# Side chains at the interface of a minibinder and RutB

The target is peroxyureidoacrylate/ureidoacrylate amidohydrolase RutB.

Target sequence: MAIPTYSTDVSALVLVDVLNDFLAEDGKINSLIREQIENVGLIENLLRLLSGARAASLPIFYAPHGLHEHSFDDVKYVPVRMQGAMQNHIFWEGEYGSDFYEPLRPHDGDTVVGRHRTFNAFMGTDLDAQLKKRGIEKVILAGLTSHTCVEGTGRHATEAGYHLTFLKDAVAEFTPVAHKMAVEISYPTFGHEVLTVDQFLASVRQSGQ

Starting binder sequence: MSREEENREMIEEARRILEAADENGESLDPEDYLHVGTLLVTLFWREPGNAEVRRLVRLFERVRGR

Predicted complex (target, then binder):
Amino acid sequence: MAIPTYSTDVSALVLVDVLNDFLAEDGKINSLIREQIENVGLIENLLRLLSGARAASLPIFYAPHGLHEHSFDDVKYVPVRMQGAMQNHIFWEGEYGSDFYEPLRPHDGDTVVGRHRTFNAFMGTDLDAQLKKRGIEKVILAGLTSHTCVEGTGRHATEAGYHLTFLKDAVAEFTPVAHKMAVEISYPTFGHEVLTVDQFLASVRQSGQ
Amino acid sequence: MSREEENREMIEEARRILEAADENGESLDPEDYLHVGTLLVTLFWREPGNAEVRRLVRLFERVRGR
């Protein structure tokens, strides 16, 4: 069936965790994910996505992870993955690893939301408030990783009542198995659409067109 | 098997495969690359601060690059 139209009045790209620890050659976890990033063509696809989105004046939101010494002071049962992240200073606020990967950096007019600390860019952040302030009804997700923050954010978006699109060639994961499970199982389960970057960009319509 | 015993076995397996490849001056074939990469990602998150895991990640990078 036909791909839906994405009007820039009600549609937003949400770019999850495009940070140096993942994407920079000297990022703390880049060596563990680098091959998969290359196999997907992730950086090239994200650059094309951002270029097309900006040319169409599509709202763009950056949803960064970020941790600090007190990130889990209020949490009785810290997730095991986050205990490791805390100890290794992954996405540590104030350090290079938590900065945006420069080629993908926010531009003027983009929105940067508050840092999330687990697997869900909505939880404990202003993402929902910022999307609603802009009248957003359709969320399009890209970024890292396929089965964690991207999937977790997407599951929240669908349950919160947004139309949800995952961009299957604009996500990457540490292992091919986890990536395949996310793209082939999770995304069709939770998302209204699973598209490529090019399919999505072809379906964007500017306000007044 | 306890989580600690499981981690130890994973470390030993990753070490064995990586050190053999390094000694022979060879990159890993795709199957070993995937297997070792999966072990190291798992260990990286389970064993924060483990110096041997960090060493094996560095060795993985060297063997991968040839």

Every structure and binding effect described here is computed, not measured.

## Helix 2 and the loop that follows

Our first design combines T38H, F44L and W45D. In the starting binder, our first incumbent, T38 rests on target T175, F44 on target I29, L32, N88 and I90, and W45 on target I29, R81, A85 and F174. What is the consequence for binding?

Result: Greatly reduced predicted binding. The variant cannot be placed reliably on the target. Shrinking two aromatic side chains and bringing a charge to a largely nonpolar patch probably costs packing, though we cannot apportion the blame.

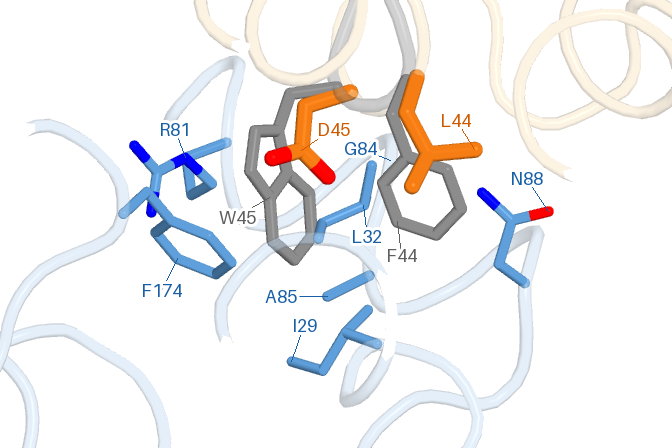
W45D and F44L, overlaid on the earlier pose, with old side chains gray, new ones orange and target residues, including I29, L32 and F174, blue. Each close-up shows one of several predicted models, with close polar atoms joined by dashes; a bond that most other predictions lack is treated as absent in the text.

Now take V41L, W45Q and P48T. Binder V41 touches target L32 and F174, W45 fills the patch just described, and P48 lies against target G84 and Q87, with a backbone hydrogen bond to the latter. Is this design worth pursuing?

Result: No, it is predicted to bind worse. Its pose is too uncertain to read contacts from. Glutamine lacks tryptophan's broad ring, which may matter, but either companion mutation could contribute.

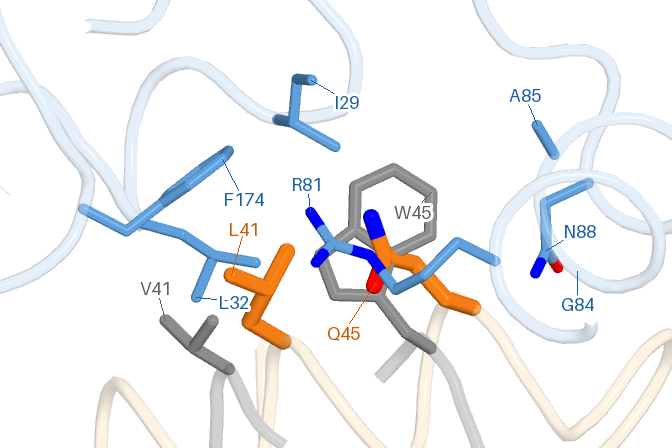
W45Q and V41L among target residues including I29, L32, R81 and F174.

Suppose we make F44M and P48T, replacing the ring beside target L32 and I90 and the loop proline beside target Q87. Would this design be expected to bind less well than the incumbent?

Result: Yes, weaker binding is predicted. Again no dependable pose emerges. Methionine is hydrophobic but more flexible than phenylalanine, and threonine restrains a backbone less than proline, so this region may fit more loosely.

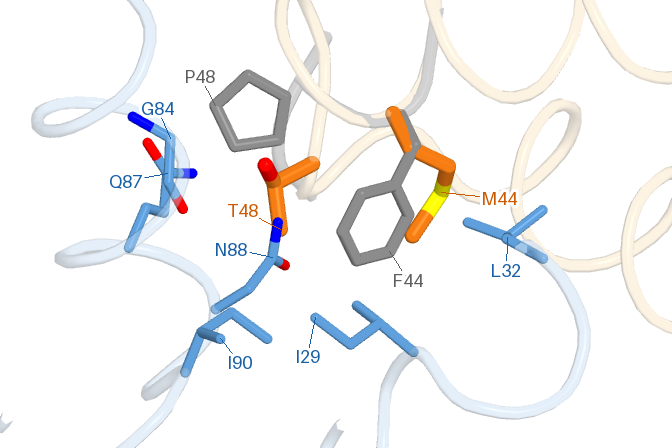
P48T and F44M, overlaid on the earlier pose, near target L32, Q87, N88 and I90.

## Helix 3 and its surroundings

Consider E61D with G65R. Binder E61 forms a salt bridge with target R34, while G65 has no lasting contact. Is the pair a help, a hindrance or neither?

Result: A large predicted help, and this design becomes the incumbent. D61 keeps the bridge and also meets target S31, while R65 lies against target E35 and pairs with its charge. Binder P48 gains a backbone hydrogen bond to target N88, though V41 loses target L32. Matching the target's adjacent, opposite charges plausibly explains the gain.

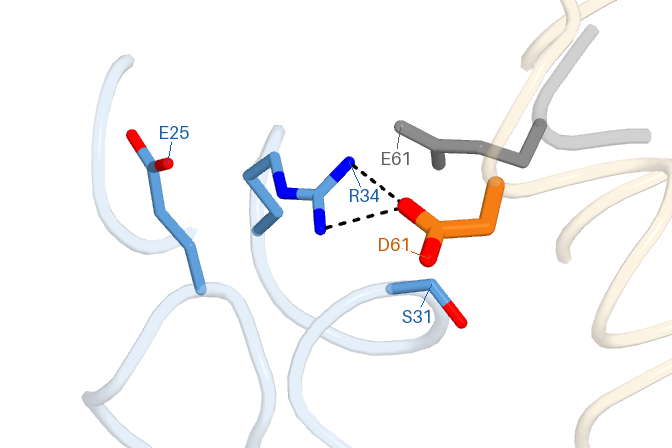
E61D beside target E25, S31 and R34.

Next come E23R and V57I. Binder E23, in helix 1, has no regular partner on the target, and V57 sits against target L32. How would you sum up the effect on binding?

Result: Reduced binding is predicted. R23 finds no partner either, and I57 still meets target L32. Binder W45 picks up target G84, while P48 loses its hydrogen bond to target N88. These small shifts do not clearly explain the decline.

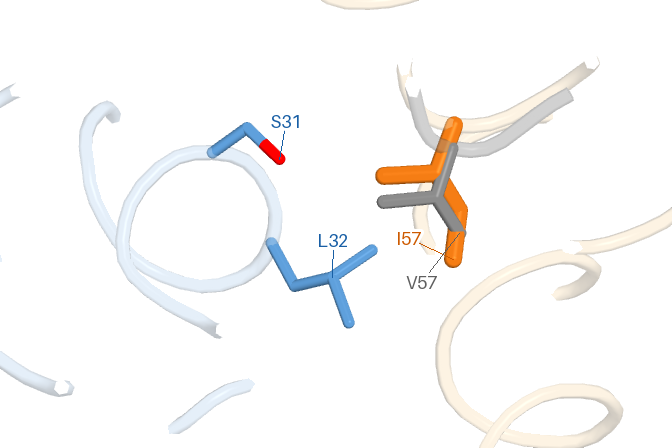
V57I beside target S31 and L32.

Try S2T, L39K and F60I. Of the original residues, only F60 consistently touches the target, at S31. Does this design deserve pursuing?

Result: No, it is expected to bind far worse, and its placement is unreliable. Isoleucine may not replace the ring's packing, or lysine at 39 may disturb the binder's own fold. A residue can support an interface without touching the target.

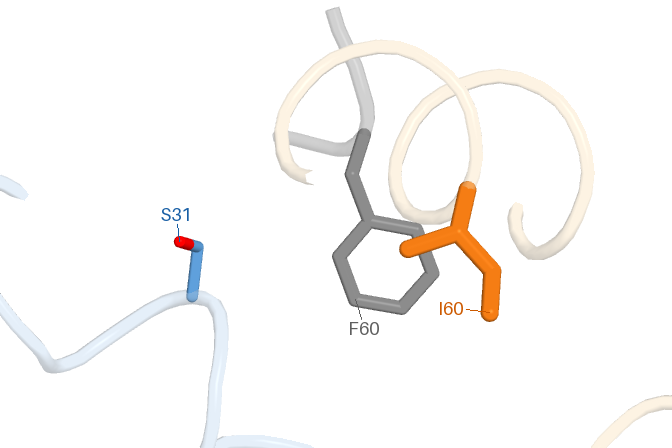
F60I beside target S31.

## Along helix 2 and across to helix 3

Back on helix 2, we make L34E and G37S. Binder L34 leans on target P176, and G37 makes no sustained contact. Should we expect this design to bind less well than the incumbent?

Result: No, better binding is expected, and both mutations carry forward. E34 touches target P176 and V177 and hydrogen-bonds to the V177 backbone, while S37 grazes target F174, T175 and P176. Binder Y33 gains target P176 and a hydrogen bond to target Q36, although P48 and R65 lose some contacts. Target V177 lies near the start of a helix, where exposed backbone NH groups could suit an acceptor such as glutamate.

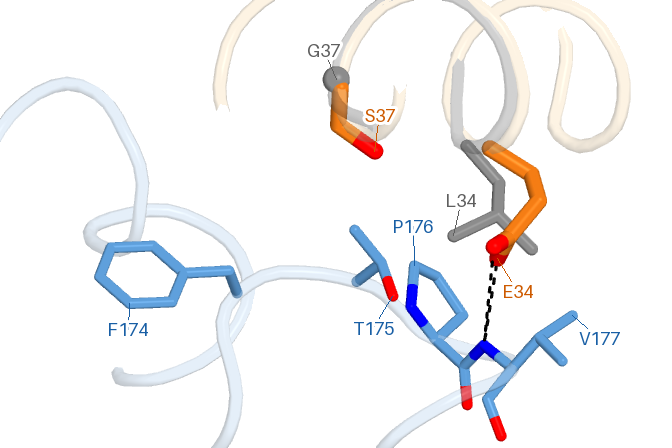
L34E and G37S beside target F174 to V177, with the old binder overlaid on the new pose.

Now pair S2T with R46E. Binder S2 has no steady partner, and R46 only brushes target V80. What is your verdict: help, hindrance or neither?

Result: A large hindrance, by prediction. E46 still brushes target V80, but binder E34 loses its hydrogen bond to target V177, and Y33 its packing against target Q36. The charge reversal may act indirectly; contacts at the mutated positions offer no explanation.

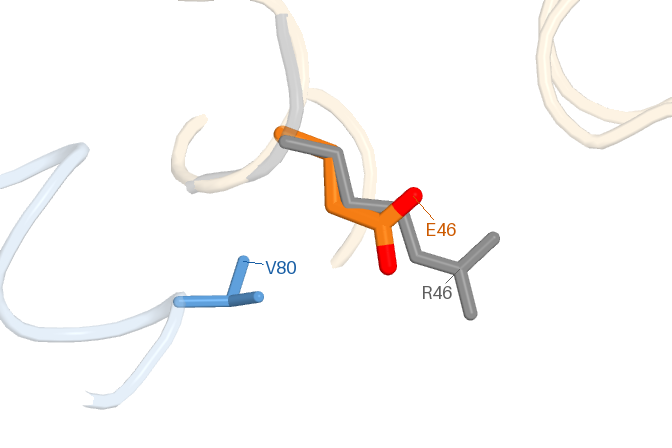
R46E beside target V80.

The next design carries F44L and R65P. Binder F44 nestles among target I29, L32, N88 and I90, while R65 now sits near the similarly charged target R34. What happens to binding?

Result: Predicted binding falls sharply, with no trustworthy pose to inspect. Leucine may underfill the aromatic site, and proline may distort the end of helix 3.

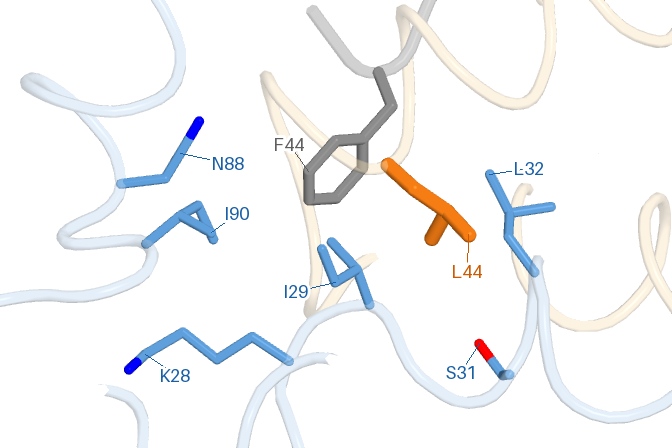
F44L among target residues including I29, L32, N88 and I90.

Take E34I and S37V. Binder E34 bonds to the target V177 backbone, and S37 lightly touches target F174 to P176. Is this more hydrophobic design worth taking further?

Result: No, its modelled binding is worse. I34 merely skims target P176, and V37 skims target L32, F174 and T175. Binder Y33 loses packing against target Q36 and P176. Isoleucine's side chain cannot hydrogen-bond, which probably contributes.

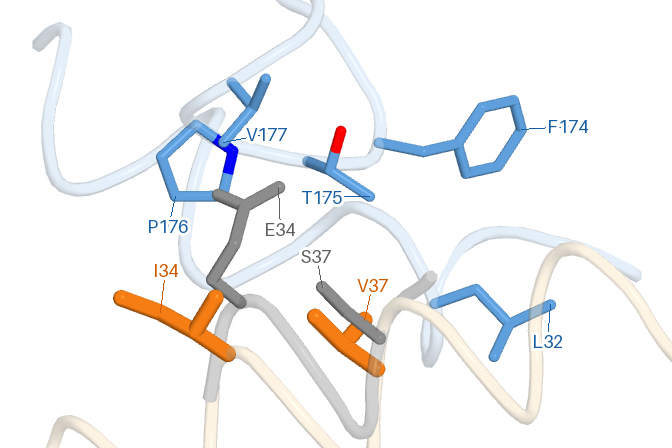
E34I and S37V near target L32 and F174 to V177.

Now combine E34I with R65M, replacing the glutamate at target V177 and the arginine near target R34. Would you anticipate lower predicted affinity than the incumbent's?

Result: Yes, much weaker binding is predicted. I34 makes only glancing contact with target P176 and V177, as does M65 with target E35 and N39. Any relief from charge repulsion seems outweighed. Both designs containing E34I decline, suggesting that position 34 benefits from a polar group.

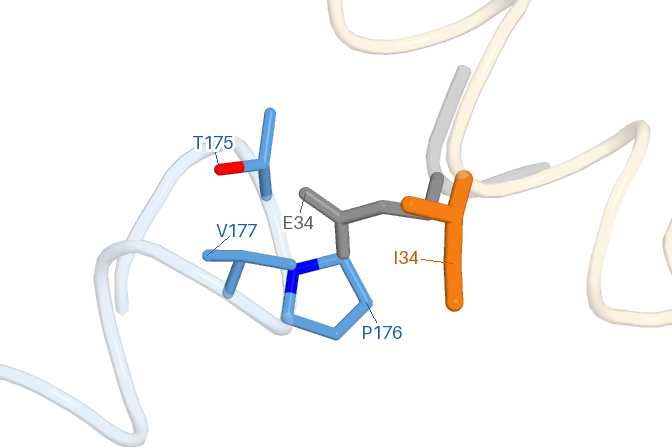
E34I beside target T175, P176 and V177.

Consider R46Y and D61N. Binder R46 just reaches target V80, while D61 touches target S31 and forms a salt bridge with target R34. Do these mutations help, hinder or do neither?

Result: They are predicted to hinder greatly. Y46 settles against target V80 and N61 hydrogen-bonds to the target S31 backbone, but the salt bridge disappears, as does binder V41's contact with target L32. The new contacts apparently cannot repay these losses, though removing R46's charge may also count.

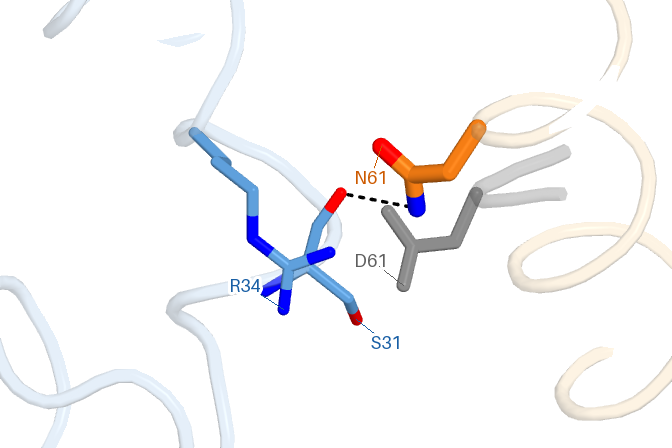
D61N beside target S31 and R34.

Here are R46E, R55Y and V57I together. Binder R46 grazes target V80, R55 has no persistent contact, and V57 meets target L32. What is the binding consequence?

Result: Reduced computed binding. The new side chains make much the same contacts, while binder Y33 loses packing against target Q36, and V41 against target L32. The cause is unclear, although every design replacing R46 has fared worse.

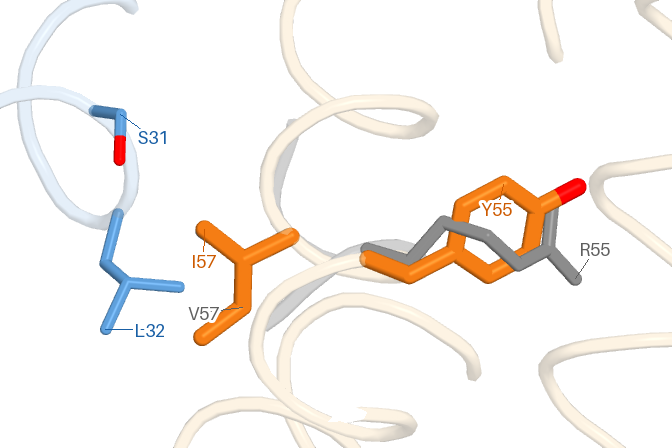
V57I and R55Y with target S31 and L32.

## Positions 33 and 34 and the wider binding face

Now make Y33N and L40V. Binder Y33 spreads across target E35, Q36 and P176 and hydrogen-bonds to Q36, whereas L40 scarcely reaches target L32. Is this one worth pursuing?

Result: No, it is predicted to bind worse. N33 hydrogen-bonds to target E35 but lacks the ring's packing. Binder F44 also loses target I90, and R64 moves off target R34. A small polar residue probably cannot span this surface as tyrosine does.

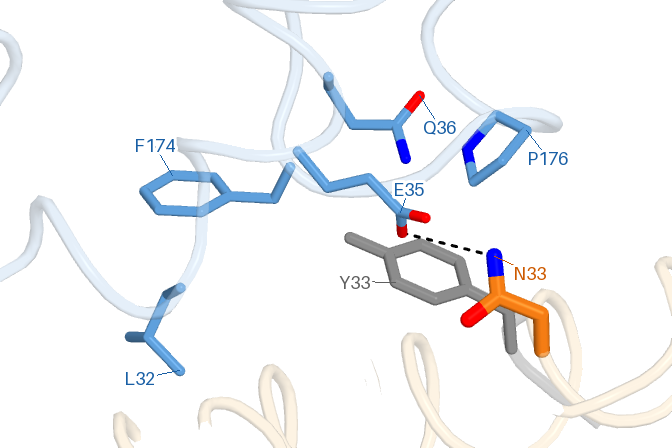
Y33N among target residues including E35, Q36 and P176.

Next are E34T and V41I. Binder E34 holds the target V177 backbone, and V41 sits against target L32 and F174. Would we expect binding to fall below the incumbent's?

Result: Yes, far weaker binding is expected. I41 keeps valine's partners, but T34 only brushes target P176 and V177, and binder W45 loses target I90. Threonine is polar, yet probably too short to make the backbone hydrogen bond. Extra bulk at 41 may contribute too.

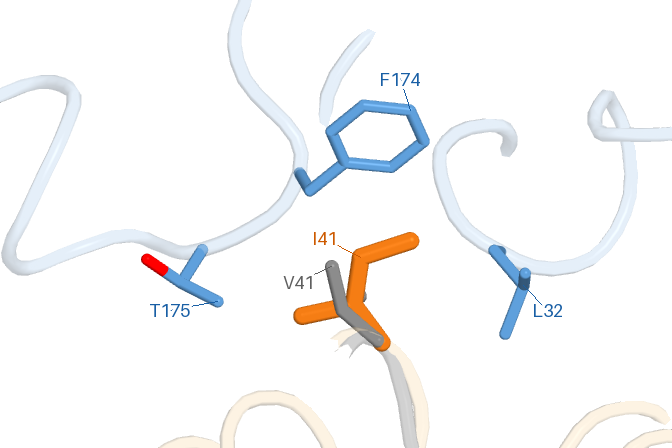
V41I beside target L32, F174 and T175.

Try E34Q, S37A and R64M. Binder E34 bonds to target V177, S37 skims target F174 to P176, and R64 forms a salt bridge with target E35 while lying against positive target R34. Your verdict: help, hindrance or neither?

Result: A predicted help, giving us a new incumbent. Q34 retains the hydrogen bond to the target V177 backbone and adds another to target T175. A37 lightly touches target F174 and T175, and M64 rests on target E35. Glutamine can both donate and accept hydrogen bonds, and methionine gives up a salt bridge but removes a repulsion. Either could explain the gain, as could alanine's preference for helices.

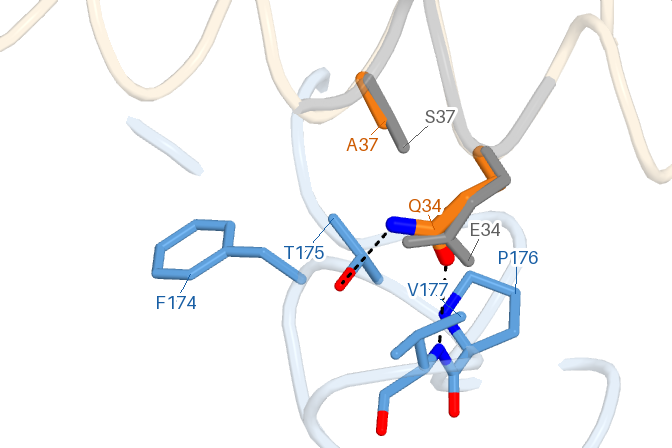
E34Q and S37A beside target F174 to V177.

## Helix 2 and its flanking loops

Consider Y33G, Q34D and P48V. Binder Y33 covers target E35, Q36 and P176, Q34 bonds to target T175 and V177, and P48 touches target Q87. How does binding respond?

Result: Predicted binding is greatly reduced, and the model settles on no reliable arrangement. Glycine removes the ring and tends to loosen helices, while aspartate may fall short of glutamine's partners.

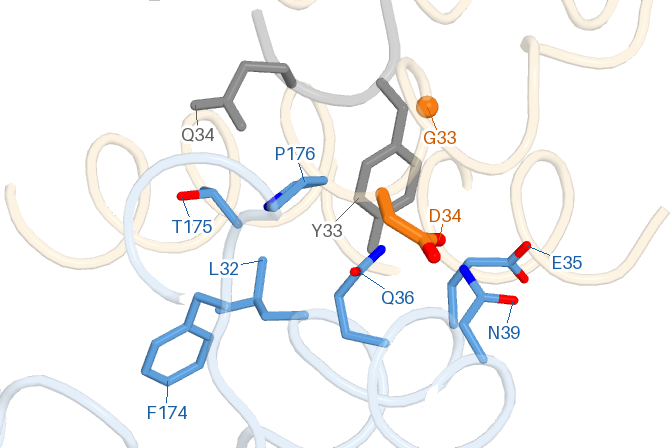
Q34D and Y33G, overlaid on the earlier pose, near target E35, Q36, T175 and P176.

Now take S27R, P48G and V57I. Binder S27, in a loop, has no stable contact, P48 touches target Q87, and V57 meets target L32. Is this design worth pursuing?

Result: Yes, it is predicted to bind better and becomes the incumbent. R27 forms a salt bridge with target E35, G48 grazes target N88, and I57 stays on target L32. Binder F44 loses a backbone hydrogen bond to target N88. The new charge pair is the likeliest benefit, since V57I also appeared in two poorer designs, but no design isolates it.

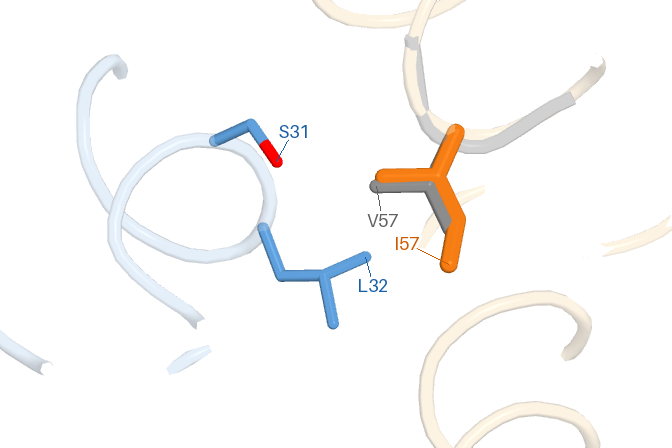
V57I with target S31 and L32.

## The whole interface

This last incumbent is the best design overall, with far better predicted binding than the start and a confidently modelled interface. It carries S27R, L34Q, G37A, P48G, V57I, E61D, R64M and G65R.

Final sequence: MSREEENREMIEEARRILEAADENGERLDPEDYQHVATLLVTLFWREGGNAEVRRLIRLFDRVMRR

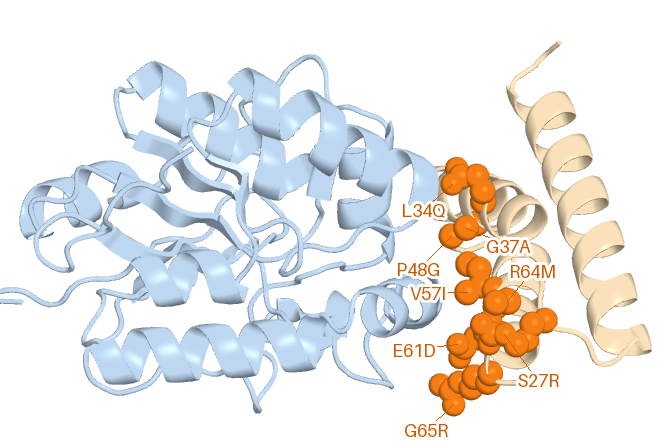
The final complex, with the target pale blue, the binder pale orange and side chains that differ from the start as orange spheres.

So what does RutB want from a binder? Because the mutations came in groups, each preference is an inference. The predictions favor a hydrophobic center, with aromatic F44 and W45 and compact V41 covering the surface around target I29, L32, I90 and F174. Binder I57 and F60 add nonpolar contact with target L32.

Around that center, they favor tyrosine at 33, spanning target E35, Q36 and P176, a small residue at 37, and glutamine or glutamate at 34, long enough to accept a hydrogen bond from the target V177 backbone. They also favor matched charges: binder D61 with target R34, R27 with target E35, and R65 with a nearby acid, target E25 in the final model. Neutral methionine suits position 64.

The predictions argue against shrinking the aromatics, putting short or purely hydrophobic side chains at 34, neutralizing D61, or replacing R65 or R46, however little of the target R46 appears to touch.